The target is a tyrosine-specific protein phosphatase domain-containing protein from Methylovulum psychrotolerans. Its site combines helical and loop residues, many of them hydrophobic, and the binder is a nanobody.

Target sequence: MQAYPLLISGLPNSDTLQVWQKNGIRCLLNVSGIDIFELYPDYNLAAFTVAQFTFADIFTLAPPVEATALADSDLGSLYVQLTDSHQRQALLAAVQCLQAQLQNRIPTSVFCHRGQGRSPLVAAAAYQHFYQETGQQAIARILAQHRPAVFTRLSLSALHWCASQLPT

Starting nanobody: QVQLVESGGGLVQAGGSLRLSCAASGSTFRLIAMGWYRQAPGKQREVVATSLTPRFIYYADSVKGRFTISRDNDKNTVDLQMNNLKPEDTADYYCRAAFLDSPYKLDTYWGQGTQVTVSS

Folding the sequences together gives this model.
């Protein structure tokens, strides 16, 4: 039995989807805001379970920071100030969706447009709960797995907010 | 079409001051962030100061205490007051603005740049 890990990615092309399907990916978690059914009309996406959630990619509006900035006391209000409740609910739903896939051992690809902001954030938030680890540990895991990931004060603020909203 | 117009650059003696200004026009979408970046010859573009909200402002370490960013959301303008200028502040300075388009698409724009030269 091949256990396929969580994949973190930018937007796939048809060749990437074919590789994922061949390698046993069963779930596509799309956080790019682009409807993948419209993007690849000739690909049979019925081979996958597809979940899509839309929220703005604000996370790269600030410079990259070290994960130690998670300790900053003013971090938690920044994400909330820049977003509405619909965006925050969509982010949280994406995290909960990924947590369910991890818990049920369903091979999943989480992707956004560039694979830099939104998909690494969702993965980090899900890893905190799944591995029972700190935000810093989750970020280290993501950076070891997916080097294009960029964490900024905005992504750390969102990560902190997600942690406050999720049951332990 | 969105346009960012910078002004205020020029030649100044070390220890002097300049005020850069940037106005964004041509968008009906919500302005999320405005900021200033710079690029010295042979170097990569770096952030100088960014205003995400009036209360959340980032400054590069090299300019803290000398530069002040201010933002007017009614006019979609951002200014950079640069005091105690040093030769190492010499660069092209670029304005950046990010707007939130519907549905939750982030659109980022850059100005054409304004040259700041600090003579010793």
């Amino acid at each position: 039995m091949q256990a396929y890990p969580l994949l973190i990615s930018g937007l796939p092309n048809s060749d990437t989807l074919q590789v994922w399907q061949k390698n046993g990916i069963r779930c596509l978690l799309n956080v790019s805001g682009i409807d993948i059914f419209e993007l690849y009309p000739d690909y049979n996406l019925a081979a996958f379970t597809v979940a899509q959630f839309t929220f703005a990619d604000i996370f790269t509006l600030a410079p990259p920071v070290e994960a130690t900035a998670l300790a900053d006391s003013d971090l938690g209000s920044l994400y909330v100030q820049l977003t509405d409740s619909h965006q925050r609910q969509a982010l949280l739903a994406a995290v909960q969706c990924l947590q369910a896939q991890l818990q049920n051992r369903i091979p999943t690809s989480v992707f956004c447009h560039r694979g830099q902001g939104r998909s690494p954030l969702v993965a980090a938030a899900a890893y905190q709960h799944f591995y029972q680890e700190t935000g810093q540990q989750a970020i280290a895991r993501i950076l070891a797995q997916h080097r294009p990931a960029v964490f900024t004060r905005l992504s750390l603020s969102a990560l902190h907010w997600c942690a406050s909203q999720l049951p332990t | 079409q969105v346009q960012l117009v910078e002004s205020g650059g020029g030649l100044v003696q070390a220890g002097g001051s300049l005020r850069l200004s940037c106005a964004a026009s041509g968008s009906t979408f919500r302005l999320i962030a405005m900021g200033w970046y710079r690029q010295a010859p042979g170097k990569q573009r770096e952030v100088v100061a960014t205003s995400l909200t009036p209360r959340f402002i980032y400054y590069a370490d090299s300019v803290k205490g000398r530069f002040t960013i201010s933002r007017d959301n009614d006019k979609n303008t951002v200014d950079l007051q640069m005091n105690n200028l040093k030769p190492e502040d010499t660069a092209d300075y670029y304005c950046r603005a990010a707007f939130l388009d519907s549905p939750y698409k982030l659109d980022t724009y850059w100005g054409q740049g304004t040259q700041v030269t600090v003579s010793s």

Numbering is sequential along each chain. All structures and outcomes here are computed, not measured. Each round mutates the parent, the best design so far, and is compared with it.

Round 1 makes S102P+T108I in CDR3, where neither old residue steadily touches the target. Due to this pair, the predicted interaction is reinforced, and both mutations are kept. P102 makes no steady contact either, while I108 grazes target L61. Proline may stiffen the loop and isoleucine may add hydrophobic cover, but their effects cannot be separated.

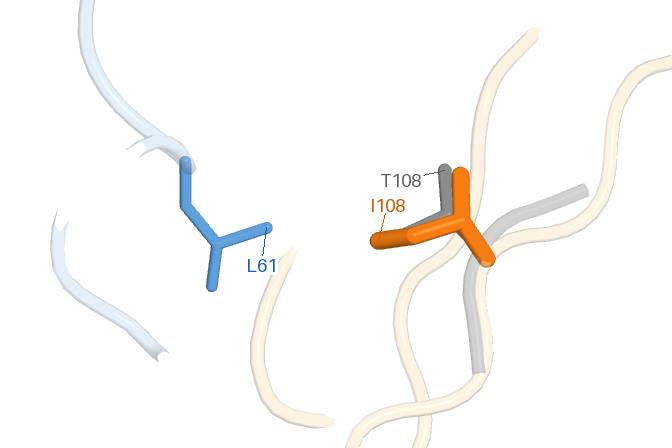
T108I beside target L61, with the old side chain gray, the new one orange and target residues blue. In every panel, a dashed line is a polar contact in that particular model; the description keeps to bonds found in a majority of the models.

Round 2 tries Y104F+I108Y. In the parent, Y104 lies against target T54, F55, A56, D84 and Q87 and hydrogen-bonds to D84, while I108 brushes target L61. The variant is predicted to bind much worse, and no reliable complex emerges. Phenylalanine lacks the hydroxyl for that bond, and tyrosine at 108 may be too bulky.

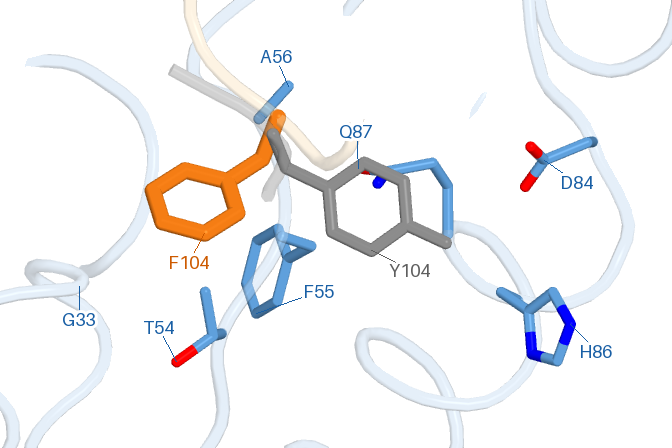
Y104F among target T54, F55, A56, D84, H86 and Q87.

Round 3 combines R55H+F56T+R96V. In CDR2, R55 skims target Q81 and F56 rests on target L78; in CDR3, R96 hydrogen-bonds to the backbone of target L61. For this binder, the combination severely hinders predicted binding. Its placement becomes uncertain, plausibly because an aromatic contact and a hydrogen bond disappear together.

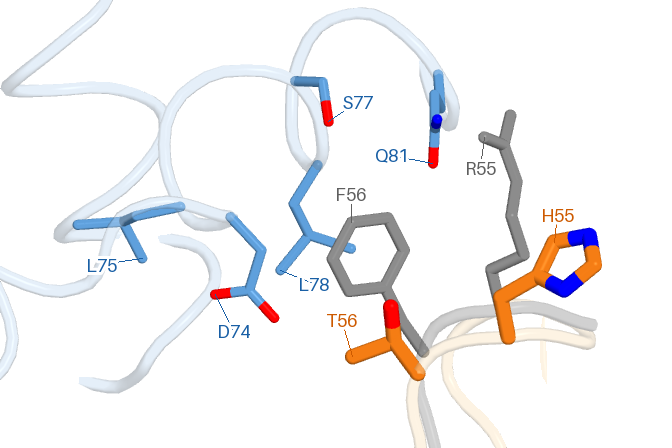
F56T and R55H near target L78 and Q81.

Round 4 makes F56V+Y58G, replacing the CDR2 rings that meet target L78 and P63, respectively. The pair appears highly detrimental to predicted binding, leaving no dependable binding mode. Shrinking both side chains at once probably leaves too little surface against these nonpolar residues.

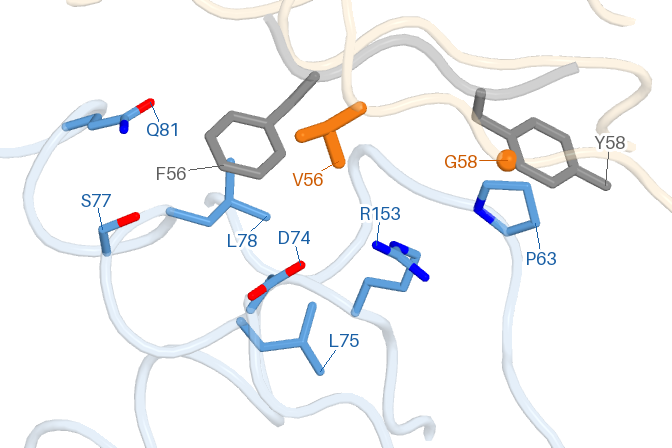
F56V and Y58G with target P63, L78 and R153.

Round 5 introduces R55P+Y104D, altering the light contact with target Q81 and the tyrosine bonded to target D84. If tested, the variant is expected to fall far behind the parent. The model cannot place it with confidence. Aspartate removes the ring and could repel target D84, while proline may distort CDR2.

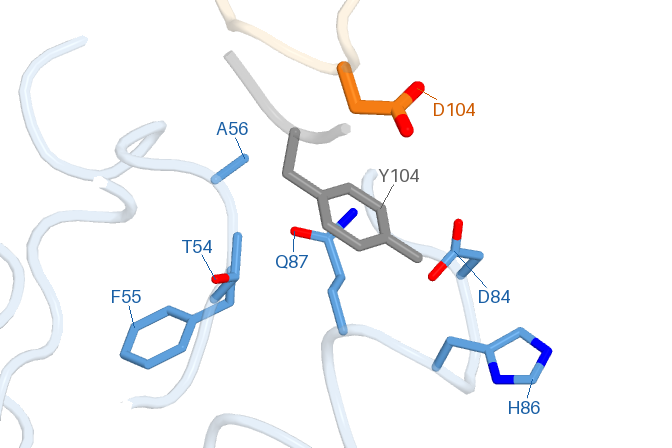
Y104D, laid onto the parent's pose, near target F55, D84 and Q87.

Round 6 tries Y58F+A98G+I108V. Y58 sits against target P63, A98 against target L61, and I108 at the edge of that leucine. With these mutations, the predicted interaction is undermined. F58 keeps P63, but G98 only grazes L61 and V108 loses steady contact, although binder A33 now reaches it. Binder L52 also loses target L154, and Y104 loses target D84, hydrogen bond included. Thinner packing around L61 may let the nanobody shift.

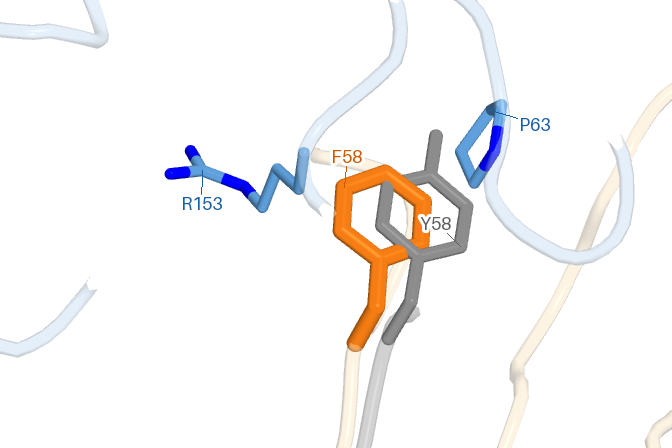
Y58F beside target P63 and R153.

Round 7 makes L52Y+Y58W+L100T. In CDR2, L52 contacts target L154 and Y58 target P63; in CDR3, L100 lightly touches target A56 and Q87. This variant binds far worse in the prediction and finds no convincing orientation. Tryptophan may crowd P63, or the new tyrosine's hydroxyl may suit its hydrophobic surroundings poorly.

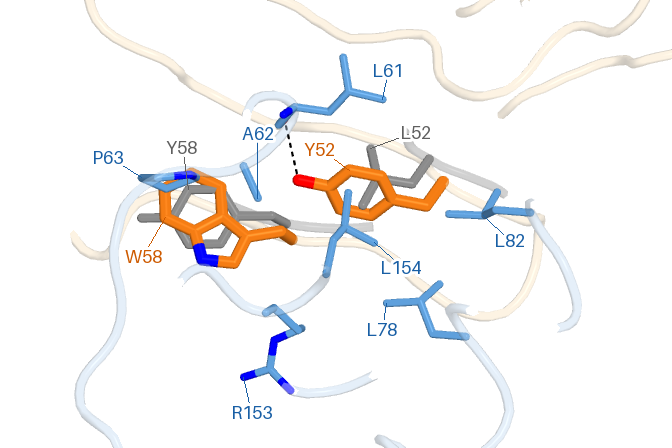
L52Y and Y58W amid target L61, P63, L82 and L154.

Round 8 pairs R96M+Y104I, replacing the residues that hydrogen-bond to the target's L61 backbone and to its D84. For this binder, the pair greatly hinders computed binding. No trustworthy complex results, perhaps because neither hydrophobic replacement can make the original bond and isoleucine lacks tyrosine's broad face.

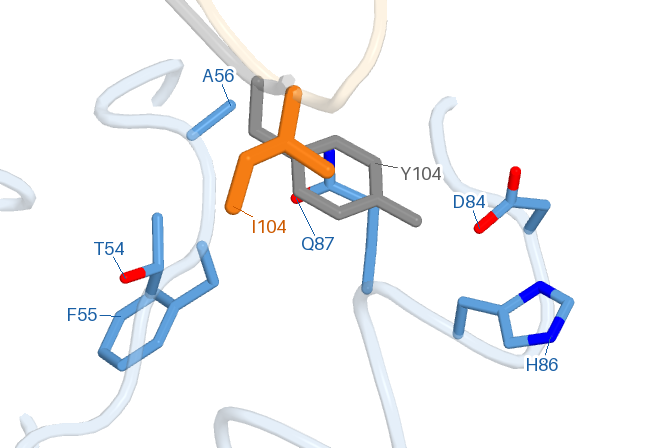
Y104I facing target T54, F55, A56, D84 and Q87.

Round 9 tries R55K+Y58H, at the residues that brush target Q81 and lean on target P63. The pair appears strongly detrimental in the model, which leaves the nanobody's position unresolved. Histidine is a more polar partner for proline, but the contacts do not explain so large a loss from modest substitutions.

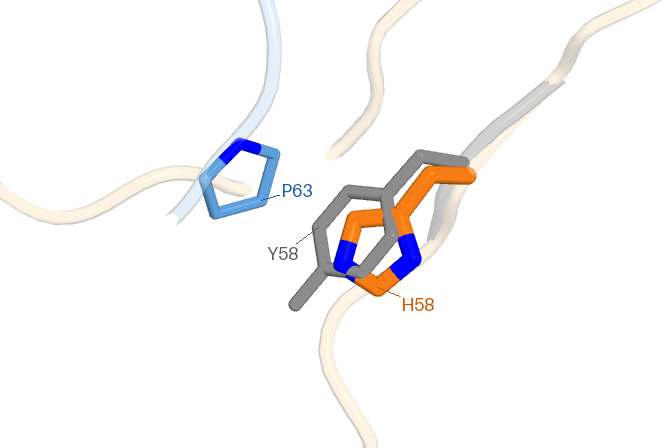
Y58H next to target P63, overlaid on the parent's pose.

Round 10 makes R96K+A98E. Both old residues engage target L61, R96 through a backbone hydrogen bond and A98 through nonpolar contact. The variant is expected to finish well behind the parent, and it has no reliable fit. Glutamate probably forces bulk and charge against the leucine, and lysine may not reproduce arginine's bonding geometry.

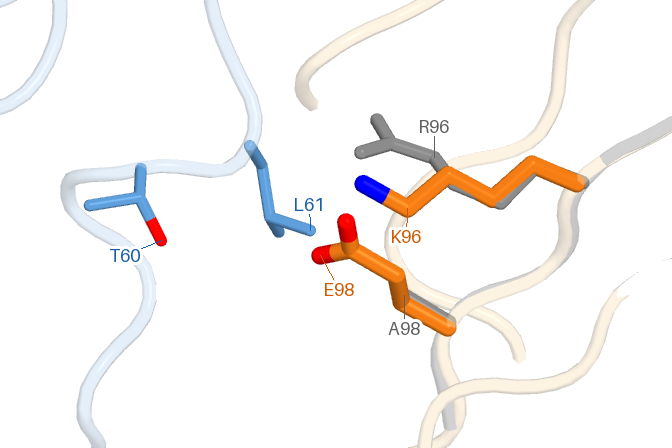
R96K and A98E, laid onto the parent's pose, by target T60 and L61.

Round 11 combines R30K+Y58F+D101S. R30 in CDR1 touches target L82 and hydrogen-bonds to the backbone of target Q81 and L82. Y58 meets target P63, and D101 has no steady partner. Together, the mutations reinforce the predicted interaction, and all are carried forward. K30 loses those bonds and only skims L82, which binder L52 now contacts. F58 keeps P63, and S101 remains unengaged. The contacts do not clearly explain the gain, but R30's bonds look dispensable. Y58F's presence here also points to A98G or I108V as the trouble in round 6.

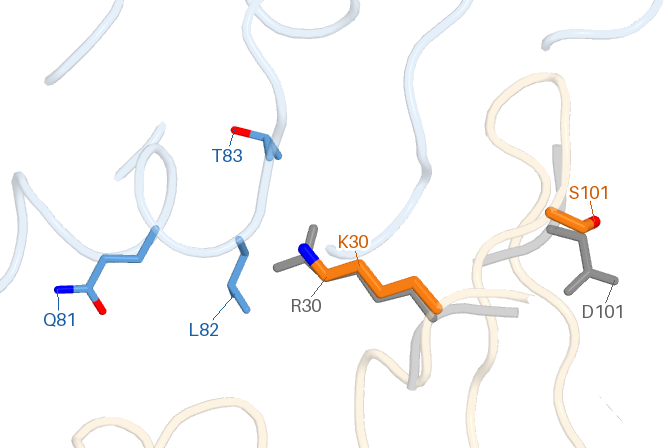
R30K and D101S with target Q81, L82 and T83.

Round 12 tries L52F+F56L+Y104F. L52 contacts target L82 and L154, F56 contacts target L78 and R153, and Y104 holds its bond to target D84. The variant is predicted to bind worse. F52 adds target L61, binder T50 gains packing and a backbone hydrogen bond there, and binder F58 reaches target L154. However, L56 trades its partners for target L82, and F104 loses D84 while picking up target H86. The losses at 56 and 104 probably outweigh the gains.

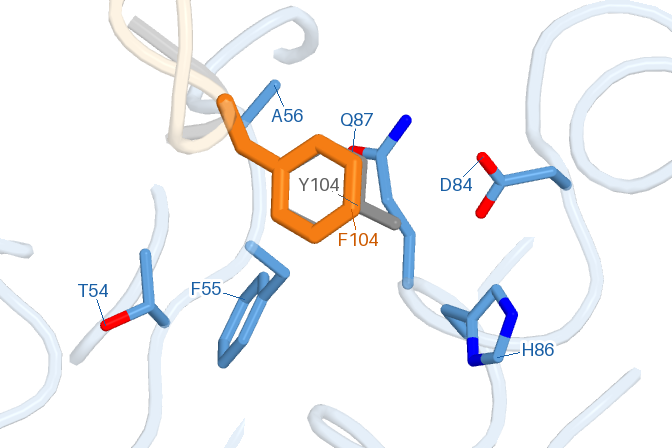
Y104F alongside target F55, A56, D84, H86 and Q87.

Round 13 makes T53I+F56Y+F58G in CDR2. T53 rests on target L82, F56 on target L78 and R153, and F58 on target P63. For this binder, the set helps predicted binding, and the variant becomes the parent. Y56 spreads across target A62, L78, L82 and L154, while I53 and G58 retain only faint contact with their old partners. Binder T50 hydrogen-bonds to the target's L61 backbone, and binder P54 meets target L82. Binder L52 gives up target L154, and binder L106 swaps target I58 for D57. Glycine at 58 may let CDR2 settle differently, provided 56 keeps the ring it lacked in round 4.

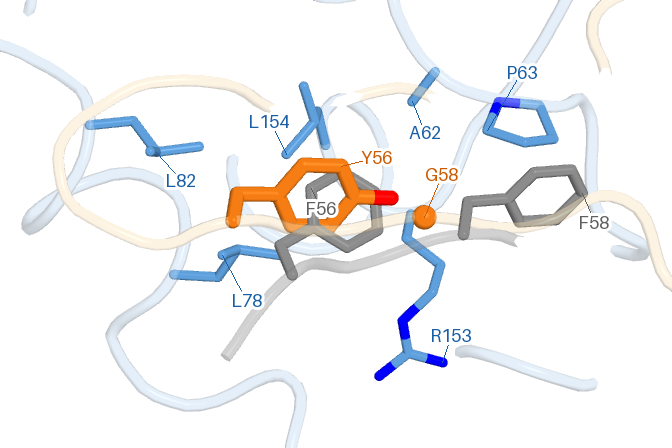
F56Y and F58G near target A62, P63, L78, L82 and L154.

Round 14 introduces L52F+Y59I. L52 lies against target L61 and L82, and Y59 just reaches target P63. The pair appears beneficial to predicted binding, and both mutations stay. F52 keeps the leucine's partners and adds target A62 and L154, while I59 still only grazes P63. Binder P54 loses target L82, and Y56 loses target A62. The ring likely fills the hydrophobic patch more completely, though L52F is never tested alone and its benefit may depend on its neighbors.

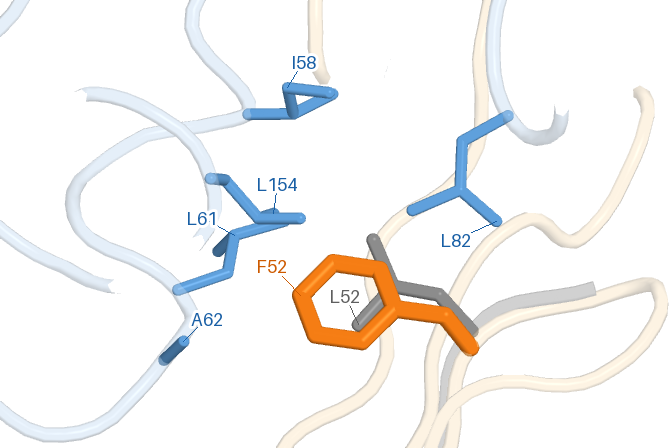
L52F among target L61, A62, L82 and L154.

Round 15 tries G58R+I59Y, at positions that both lightly touch target P63. If tested, the variant is expected to trail the parent by a wide margin. The prediction yields no dependable arrangement. Earlier parents carried Y59, so arginine is the likelier cause: it may crowd P63 or be repelled by target R153.

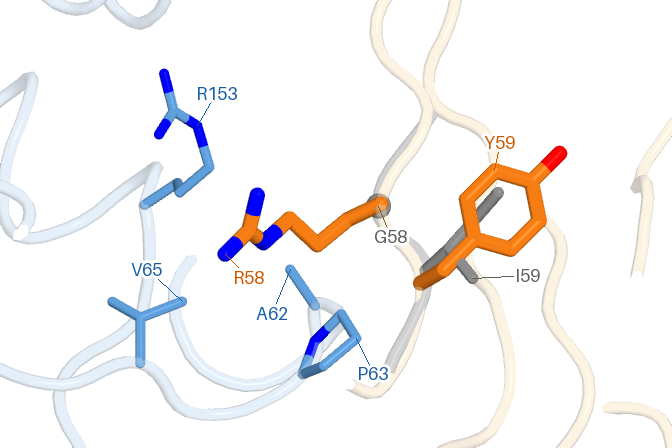
G58R and I59Y, overlaid on the parent's pose, near target P63 and R153.

The best design comes from round 14 and carries R30K+L52F+T53I+F56Y+Y58G+Y59I+D101S+S102P+T108I. It is predicted to bind far better than the starting nanobody, with a confidently modelled interface.

Final nanobody: QVQLVESGGGLVQAGGSLRLSCAASGSTFKLIAMGWYRQAPGKQREVVATSFIPRYIGIADSVKGRFTISRDNDKNTVDLQMNNLKPEDTADYYCRAAFLSPPYKLDIYWGQGTQVTVSS

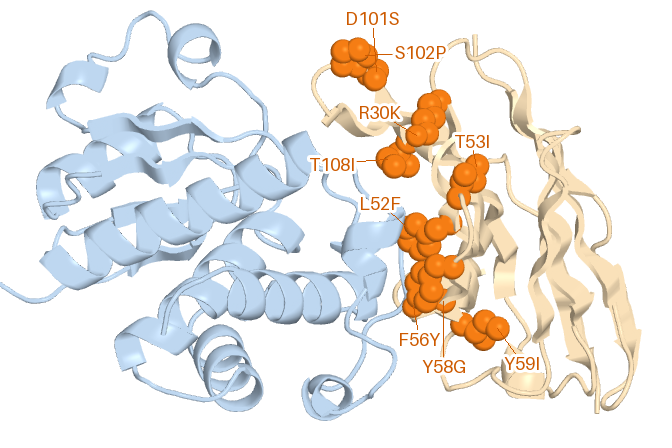
The final complex, with the target pale blue, the binder pale orange and side chains that differ from the start as orange spheres.

The predictions favor close, mostly nonpolar packing around target L61, supplied by binder T50, F52, A98 and L106, with T50 also hydrogen-bonding to its backbone. They favor phenylalanine at binder 52 and tyrosine at 56, which together cover target L78, L82, R153 and L154. Binder 104 is best left as tyrosine, whose ring lies along target T54 to A56 and whose hydroxyl can bond to target D84. Framework V47 and A60 cover target P63, and binder 58 can be glycine when Y56 is present.

The predictions argue against nonaromatic residues at binder 56, against tryptophan, histidine or arginine at 58, and against glycine or glutamate at 98. Every variant replacing R55, R96 or Y104 also fares worse, so these are best retained. Because mutations always come in groups, each preference is an inference from the combinations tried.